# Designing against an anti-sigma factor antagonist: a helix-by-helix review

The target is an anti-sigma factor antagonist from Bacteria.

Target sequence: MSLQITSSQSDAGVMIKLTGTVDTKTAPDLLLKLTELDLPSLSELKVDMHEMTFMSSAGLRALLFAKQKMDQNSTLIVYGACDGVVDTIKKTGLTQAIVISEE

Starting design: SPEEERERKKQTFLSAARYLIDDDGTISEDHVDLLALIIRVLKAPAAIDAVAAEFRSRGLTDAERRFRRLLAQQ

In silico complex, binder last:
């Protein structure tokens, strides 16, 4: 039902941790948080999904919007994504834009 | 080669469209929107007509119209 988003500085950029659910009701909160970042200046953006119960297409679109604003040489990395999210990223060719961490 | 790369990207997005179409032959607006955004982010405009034709061939005319609208400028 709810989504909690926390952010922290990393060596190369920003880490965003998602707790809860990213669906049609909460994806705008994720997008707003991402747009508050200085995306063009980041070398990497890490998204920790280990405590996420579900992410919809709207959540993936928010991440793609962020990648679109990031420098072309920068990296968007997702951690702990559930099987459905991983499968969608792989099957739709998004591995060209999103790195899936095995951690 | 550039021509092989362009064809490979086109086949990738045809496969993506087929993956996002449900077993009952329908596709949600959320999945149409995702596919359109992926094509824009990955800069693969050569795939637009092929993917749109895939929707049309399956009778998914609402999906085709939405997909083209999202990828059209202005």
């Amino acid at each position: 039902m709810s989504l909690q988003i926390t952010s922290s500085q990393s060596d190369a950029g920003v880490m965003i941790k998602l707790t809860g659910t990213v669906d049609t009701k909460t994806a705008p909160d994720l997008l707003l948080k991402l747009t508050e970042l200085d995306l063009p200046s980041l070398s990497e953006l890490k998204v920790d999904m280990h405590e996420m119960t579900f992410m919809s297409s709207a959540g993936l679109r928010a991440l793609l919007f962020a990648k679109q604003k990031m420098d072309q040489n920068s990296t968007l990395i997702v951690y702990g994504a559930c099987d459905g999210v991983v499968d969608t990223i792989k099957k739709t060719g998004l591995t060209q834009a999103i790195v899936i961490s095995e951690e | 080669s550039p021509e092989e790369e362009r064809e490979r990207k086109k086949q990738t997005f045809l496969s993506a469209a087929r993956y996002l179409i449900d077993d009952d032959g329908t596709i949600s607006e959320d999945h149409v929107d995702l596919l359109a955004l992926i094509i824009r982010v990955l800069k693969a405009p050569a795939a637009i007509d092929a993917v749109a034709a895939e929707f049309r061939s399956r009778g998914l005319t609402d999906a085709e119209r939405r997909f083209r609208r999202l990828l059209a400028q202005q």

No binding experiment supports what follows: the structures and the outcomes alike are computed, not measured.

## The middle of helix 2 and the tyrosine of helix 1

The first mutant carries Leu37Trp. Leu37 sits in the middle of the binder's second helix, where its side chain packs against Arg61 and Leu64 of the target. The mutant is strongly disfavored by the calculation, and the starting design remains the best design so far. In the model, Trp37 still lies against the target's Arg61 but no longer packs on Leu64. The likely reason is size: the bulky indole seems not to fit where leucine reaches both residues.

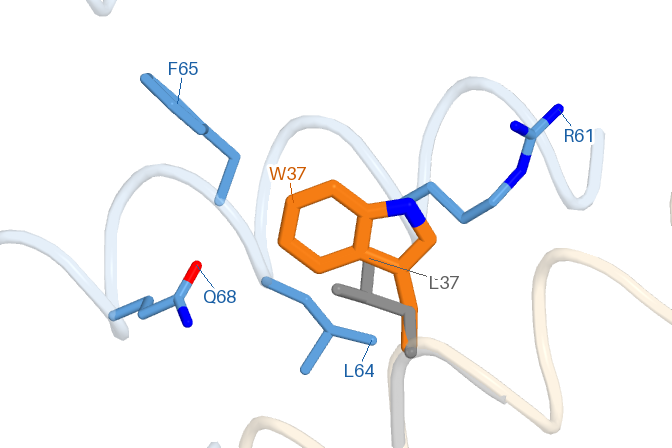
Leu37Trp in close-up, with the old side chain in gray, the new one in orange and the target's Arg61, Leu64, Phe65 and Gln68 in blue. Only one of the repeated predictions is pictured each time, with dashes for its possible hydrogen bonds; the text follows the consensus of the predictions, so the two can differ.

The next mutation, Tyr19Phe, moves to the binder's first helix. Tyr19 hydrogen-bonds to the target's Asp87 and Thr88, and its ring packs against Thr88, Lys91 and Thr92. Phenylalanine keeps the ring and removes only the hydroxyl. This mutant is predicted to bind worse than the starting design, which stays in place. All three packing contacts survive in the model, while both hydrogen bonds disappear. The loss of the polar hydroxyl is therefore the probable cause.

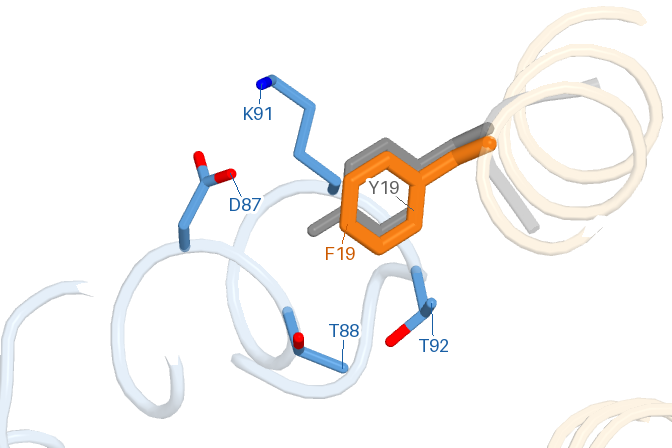
Tyr19Phe beside the target's Asp87, Thr88, Lys91 and Thr92.

Leu34Gln returns to helix 2, one turn before Leu37. Leu34 packs against Ser57, Leu60 and Arg61 of the target. The mutant underperforms in silico by a wide margin and is not kept. The model gives no dependable position for Gln34, so its contacts can't be read in detail. A reasonable inference is that a polar amide is a poor replacement for a greasy side chain that rests partly on the target's Leu60.

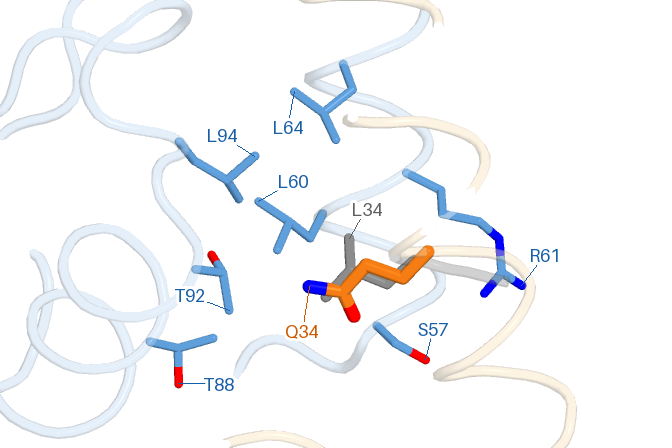
Leu34Gln with the target's Ser57, Leu60, Arg61, Leu64, Thr88, Thr92 and Leu94.

Ile38Thr changes a residue next to Leu37 on helix 2. Ile38 packs against the target's Thr92 and Leu94. The calculation disfavors the mutant heavily, and the starting design still leads. The placement of Thr38 is too uncertain to interpret closely. Threonine is smaller and more polar than isoleucine, so it probably offers the target's Leu94 less hydrophobic surface.

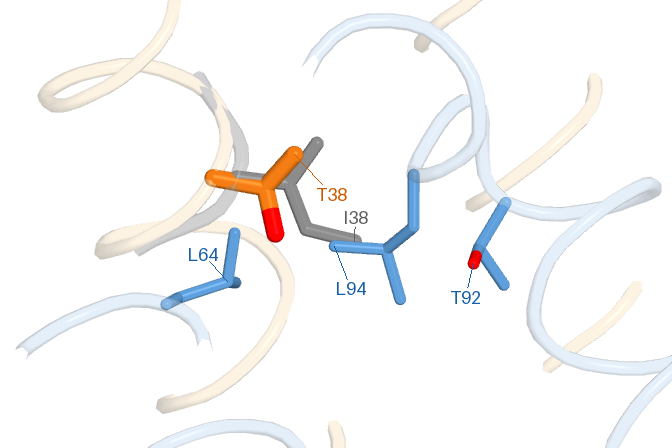
Ile38Thr near the target's Leu64, Thr92 and Leu94.

In the next mutant, Val41Lys, the mutation lies further along helix 2. Val41 packs against Leu64 and Gln68 of the target. Here too the computed result is much worse than that of the starting design, which is retained. The prediction doesn't settle on a reliable arrangement for Lys41. The plain chemical difference is that a long, charged side chain replaces a compact hydrophobic one beside the target's Leu64, and this is the likeliest source of the penalty.

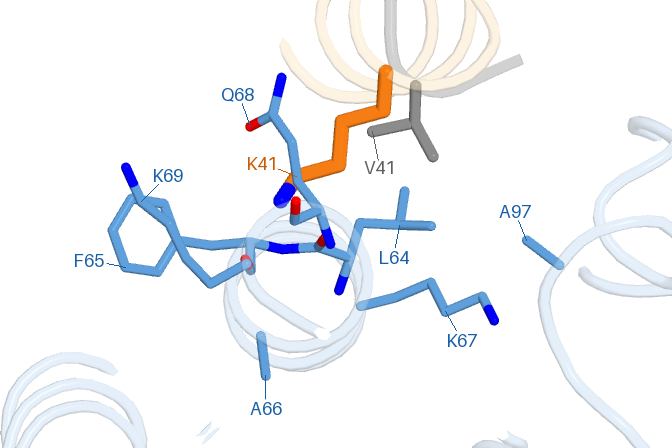
Val41Lys, laid onto the earlier design's pose, with the target's Leu64, Phe65, Ala66, Lys67, Gln68, Lys69 and Ala97.

Tyr19Met revisits the helix 1 tyrosine, which in the best design so far still bonds to the target's Asp87 and Thr88 and packs on Thr88, Lys91 and Thr92. Methionine is hydrophobic and flexible, with neither a ring nor a hydroxyl. The mutant is predicted to bind far worse and is set aside. Met19 has no trustworthy placement in the model. Since phenylalanine at this position is also disfavored, but less severely, the aromatic ring seems to matter in addition to the hydroxyl.

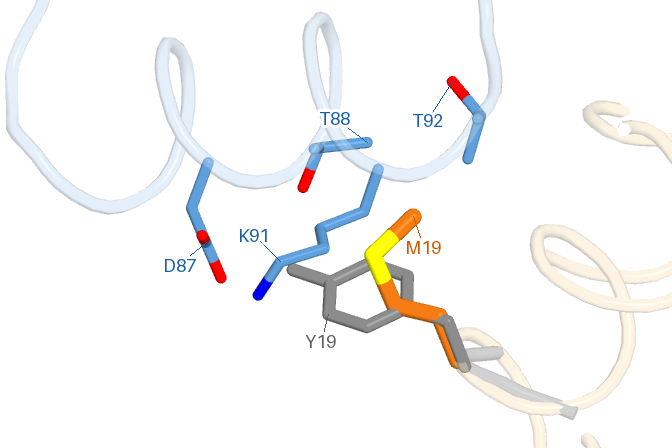
Tyr19Met, laid onto the earlier design's pose, with the target's Asp87, Thr88, Lys91 and Thr92.

## The Ser57 edge and its neighbors on helix 2

His31Lys alters a residue near the start of helix 2. His31 only grazes the target's Ser57 and makes no other contact with the target. The mutant outperforms the starting design in silico and becomes the best design so far, so Lys31 is carried forward. Lys31 touches Ser57 as lightly as histidine did, and elsewhere Ile38 no longer packs on the target's Thr92, though it keeps Leu94. These contacts don't account for the gain. Lysine's firm positive charge may contribute, but the model shows no partner for it.

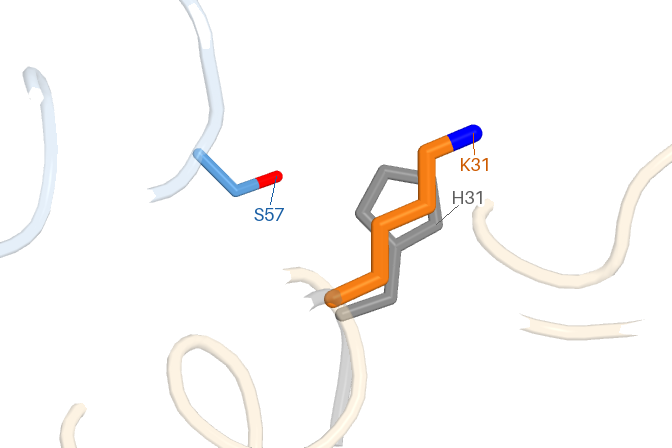
His31Lys beside the target's Ser57.

With Lys31 in place, the next mutation is Ile38Leu. In this background Ile38 packs against the target's Leu94. Leucine has the same number of carbons, branched at a different point. The calculation disfavors this mutant strongly, and the Lys31 design stays ahead. Leu38 packs on both Leu64 and Leu94 of the target, one contact more than before, while Tyr19 stops packing on Asp87. The added contact clearly doesn't rescue the design. The position may be sensitive to side-chain shape, although the contacts alone don't prove it.

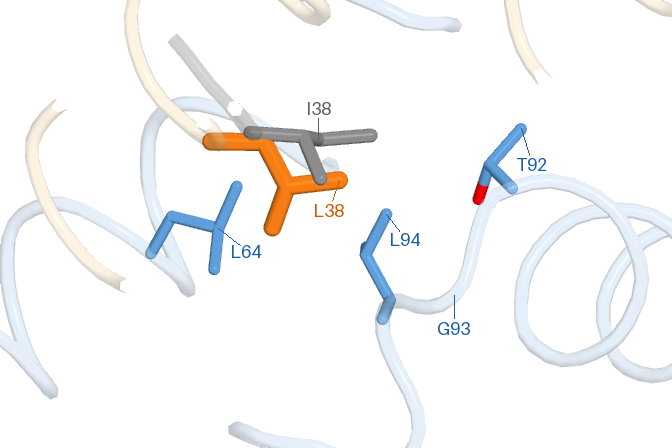
Ile38Leu with the target's Leu64, Thr92, Gly93 and Leu94.

Leu34Ile makes a similar exchange in the opposite direction. Leu34 packs on the target's Ser57, Leu60 and Arg61, and the new side chain is equally hydrophobic. This mutant is also predicted to bind far worse, so Leu34 stays. Ile34 can't be positioned with confidence. Because glutamine fails here as well, hydrophobicity alone appears insufficient, and the shape of leucine probably matters too.

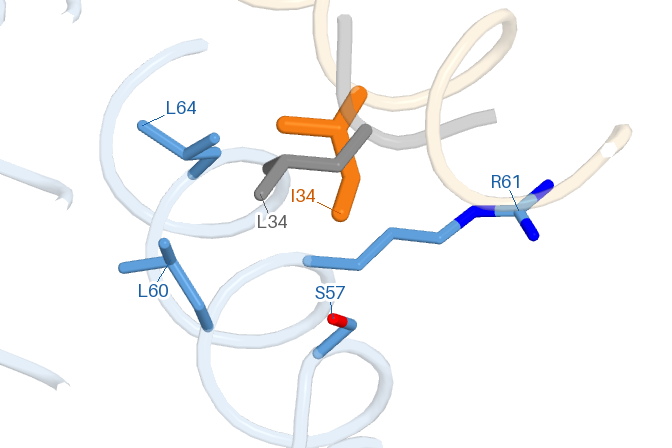
Leu34Ile near the target's Ser57, Leu60, Arg61 and Leu64.

## The Gln96 side and the Arg61–Leu64 surface

Leu42Phe lies beyond Val41 on helix 2. Leu42 packs against a single target residue, Gln96. The mutant is favored by the calculation over the Lys31 design and replaces it, so the best design so far now carries both Lys31 and Phe42. Phe42 packs on the target's Gln96 and also on Ala97. Across the interface, the side chain of Tyr19 gains a hydrogen bond to the backbone of the target's Thr88. A larger aromatic side chain covering more of the target is the simplest explanation, though the change at Tyr19 may also play a part.

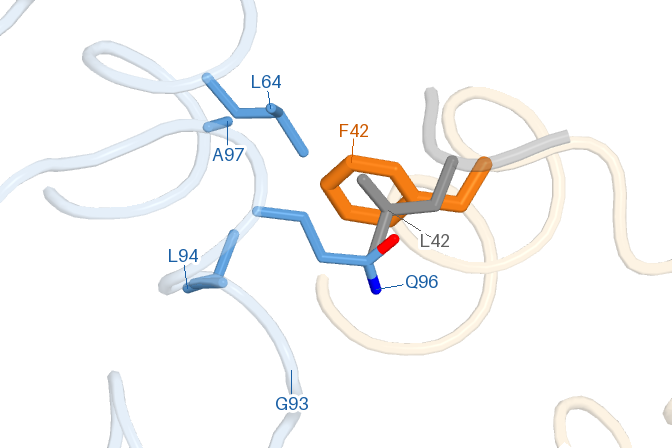
Leu42Phe with the target's Leu64, Gly93, Leu94, Gln96 and Ala97.

Leu37Tyr tests another aromatic residue in the middle of helix 2, where Leu37 packs on the target's Arg61 and Leu64. In silico, the mutant is essentially level with the best design so far, and Leu37 is retained. Tyr37 keeps both contacts and adds one to the target's Phe65, but the salt bridge between the binder's Asp30 and the target's Arg61 is lost. The gain and the loss may offset each other. Unlike tryptophan, tyrosine keeps its packing on Leu64, which fits its much milder outcome.

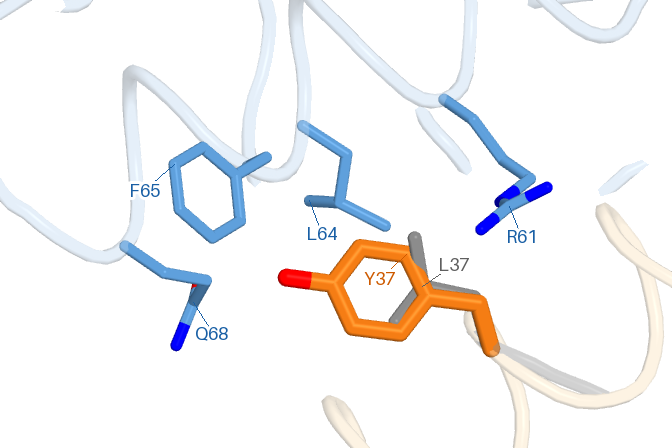
Leu37Tyr beside the target's Arg61, Leu64, Phe65 and Gln68.

## Helix 1, away from the target and against it

Ser15Arg is a mutation on helix 1 at a residue with no steady contact to the target. It replaces a small polar side chain with a long, positively charged one. The mutant is predicted to bind worse, and Ser15 stays. Arg15 makes no steady contact with the target either, so the interface doesn't explain the result. An effect of the added size or charge within the binder is possible but not shown.

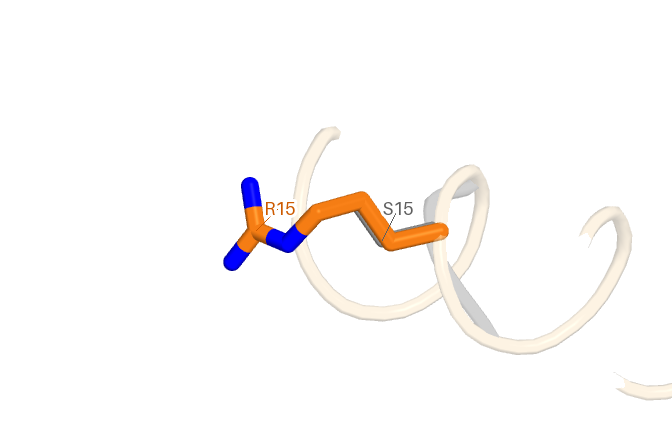
Ser15Arg on the binder, with no target residue close enough to be drawn.

Gln11Glu, also on helix 1, exchanges a neutral amide for a negatively charged acid. Gln11 has no steady contact with the target. The calculation rates the mutant about equal to the best design so far, so the mutation is not adopted. Glu11 stays clear of the target as well. Elsewhere, the side chain of the binder's Asp30 gains a hydrogen bond to the backbone of the target's Ser57, yet this brings no visible benefit. With no direct contact at stake, a neutral result is unsurprising.

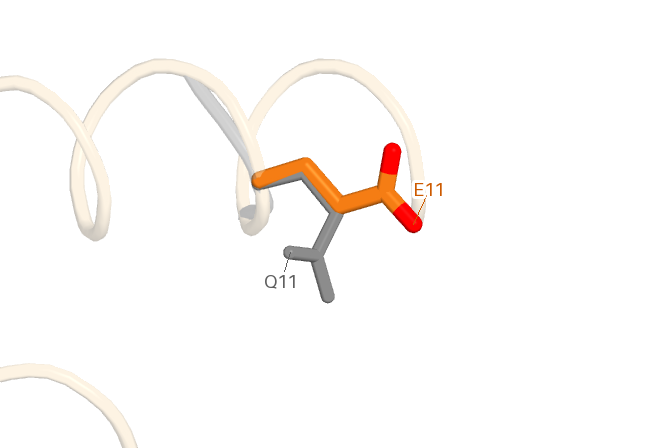
Gln11Glu on the binder, with no target residue close enough to be drawn.

Leu20Gly concerns the residue right after Tyr19. Leu20 packs against the target's Thr92, and glycine removes its side chain altogether. The mutant is rated far below the best design so far, which is unchanged. The model offers no firm placement at Gly20. Losing the hydrophobic side chain probably costs the contact with Thr92, and glycine also tends to loosen helices, so the two effects can't be separated.

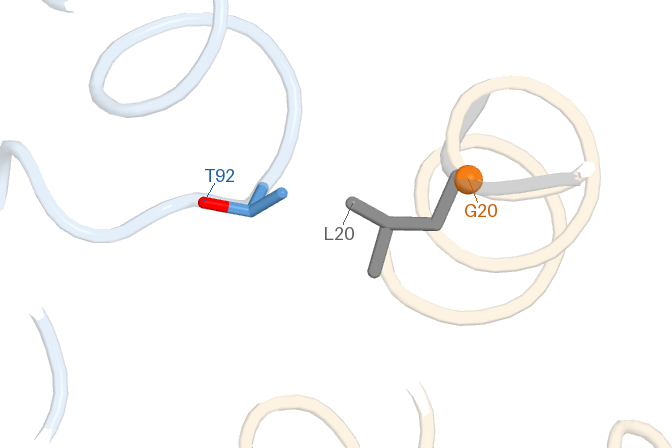
Leu20Gly, laid onto the earlier design's pose, with the target's Thr92.

Tyr19His replaces the tyrosine with a smaller aromatic ring that is also polar. In the best design so far, Tyr19 hydrogen-bonds to the target's Asp87 and Thr88, including the backbone of Thr88, and packs on Asp87, Thr88 and Lys91. The mutant underperforms in silico by a large margin, and Tyr19 remains. His19 retains only its packing on Lys91. A ring with some polarity is evidently not enough here; the smaller histidine probably can't replace tyrosine's combination of reach and hydroxyl.

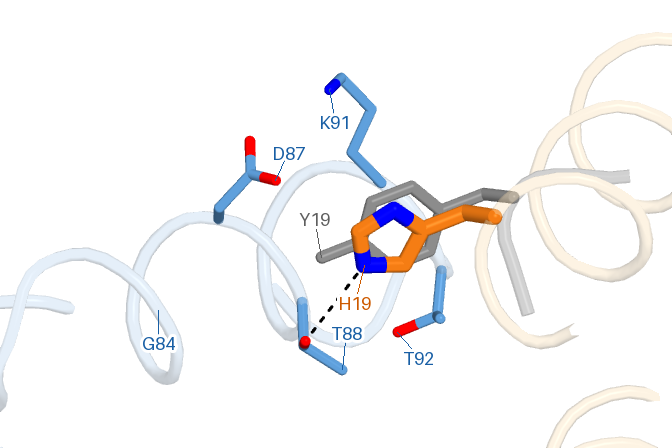
Tyr19His near the target's Gly84, Asp87, Thr88, Lys91 and Thr92.

## The two ends of the helix 2 contact surface

Phe42Trp enlarges the aromatic residue that packs on the target's Gln96 and Ala97. The calculation disfavors the mutant strongly, and Phe42 is kept. Trp42 has no well-defined placement in the model. Leucine at this position is also predicted to be weaker than phenylalanine, so an intermediate size seems to suit the site, with the indole probably too large.

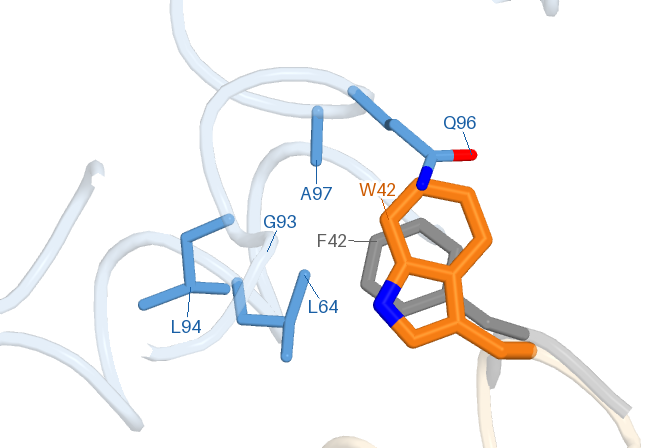
Phe42Trp with the target's Leu64, Gly93, Leu94, Gln96 and Ala97.

Lys31Ser returns to the residue that only brushes the target's Ser57. Serine is short, polar and uncharged. The mutant is predicted to bind worse than the best design so far, and Lys31 stays. Ser31 forms a hydrogen bond to the target's Ser57, a contact that lysine lacks, so the listed contacts don't explain the drop. Lysine's length or charge may help in a way that they don't capture.

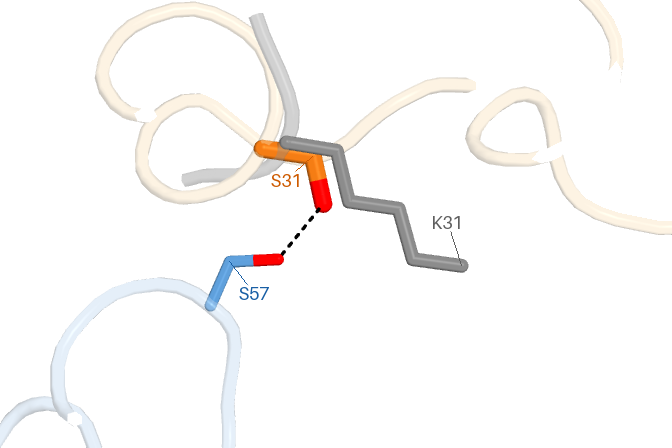
Lys31Ser beside the target's Ser57.

## The complete interface

The overall best design is the starting design with His31Lys plus Leu42Phe. It is predicted to bind far better than the start, and each mutation is favored at the step where it is added. Its modelled interface is confident.

Final design: SPEEERERKKQTFLSAARYLIDDDGTISEDKVDLLALIIRVFKAPAAIDAVAAEFRSRGLTDAERRFRRLLAQQ

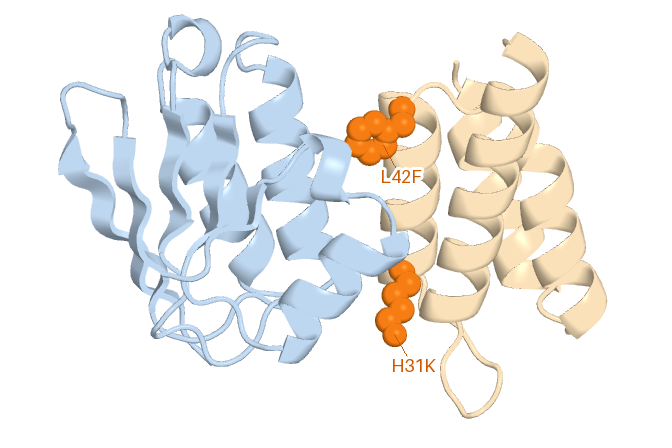
The whole final complex, with the target in pale blue, the binder in pale orange and the side chains that differ from the start as orange spheres.

## What this target wants from a binder

The predictions favor a two-helix surface with a hydrophobic core and a few well-placed polar groups. On helix 1, position 19 wants tyrosine: the ring and the hydroxyl both appear to count, and phenylalanine, methionine and histidine all fall short. Position 20 favors leucine over glycine, the only alternative tried.

On helix 2, leucine is preferred at position 34 and isoleucine at position 38, and even close hydrophobic relatives are heavily penalized. Position 37 accepts leucine or tyrosine about equally, but not tryptophan. Valine suits position 41 better than lysine, which argues against placing a charge beside the target's Leu64. Position 42 favors phenylalanine, with leucine weaker and tryptophan much weaker.

Lysine is favored at position 31 over histidine and serine, for reasons the contacts leave open. The binder's Ala16, Asp30 and Asp33 also touch the target, but no mutation tests them directly; Asp30's salt bridge to the target's Arg61 makes it a sensible residue to preserve. Away from the interface, Gln11 tolerates a change to glutamate, whereas arginine at position 15 is disfavored, so distance from the target doesn't guarantee a neutral result.

The predictions therefore advise against polar replacements in the hydrophobic core, against tryptophan at positions 37 and 42, and against judging a mutation by its number of contacts alone.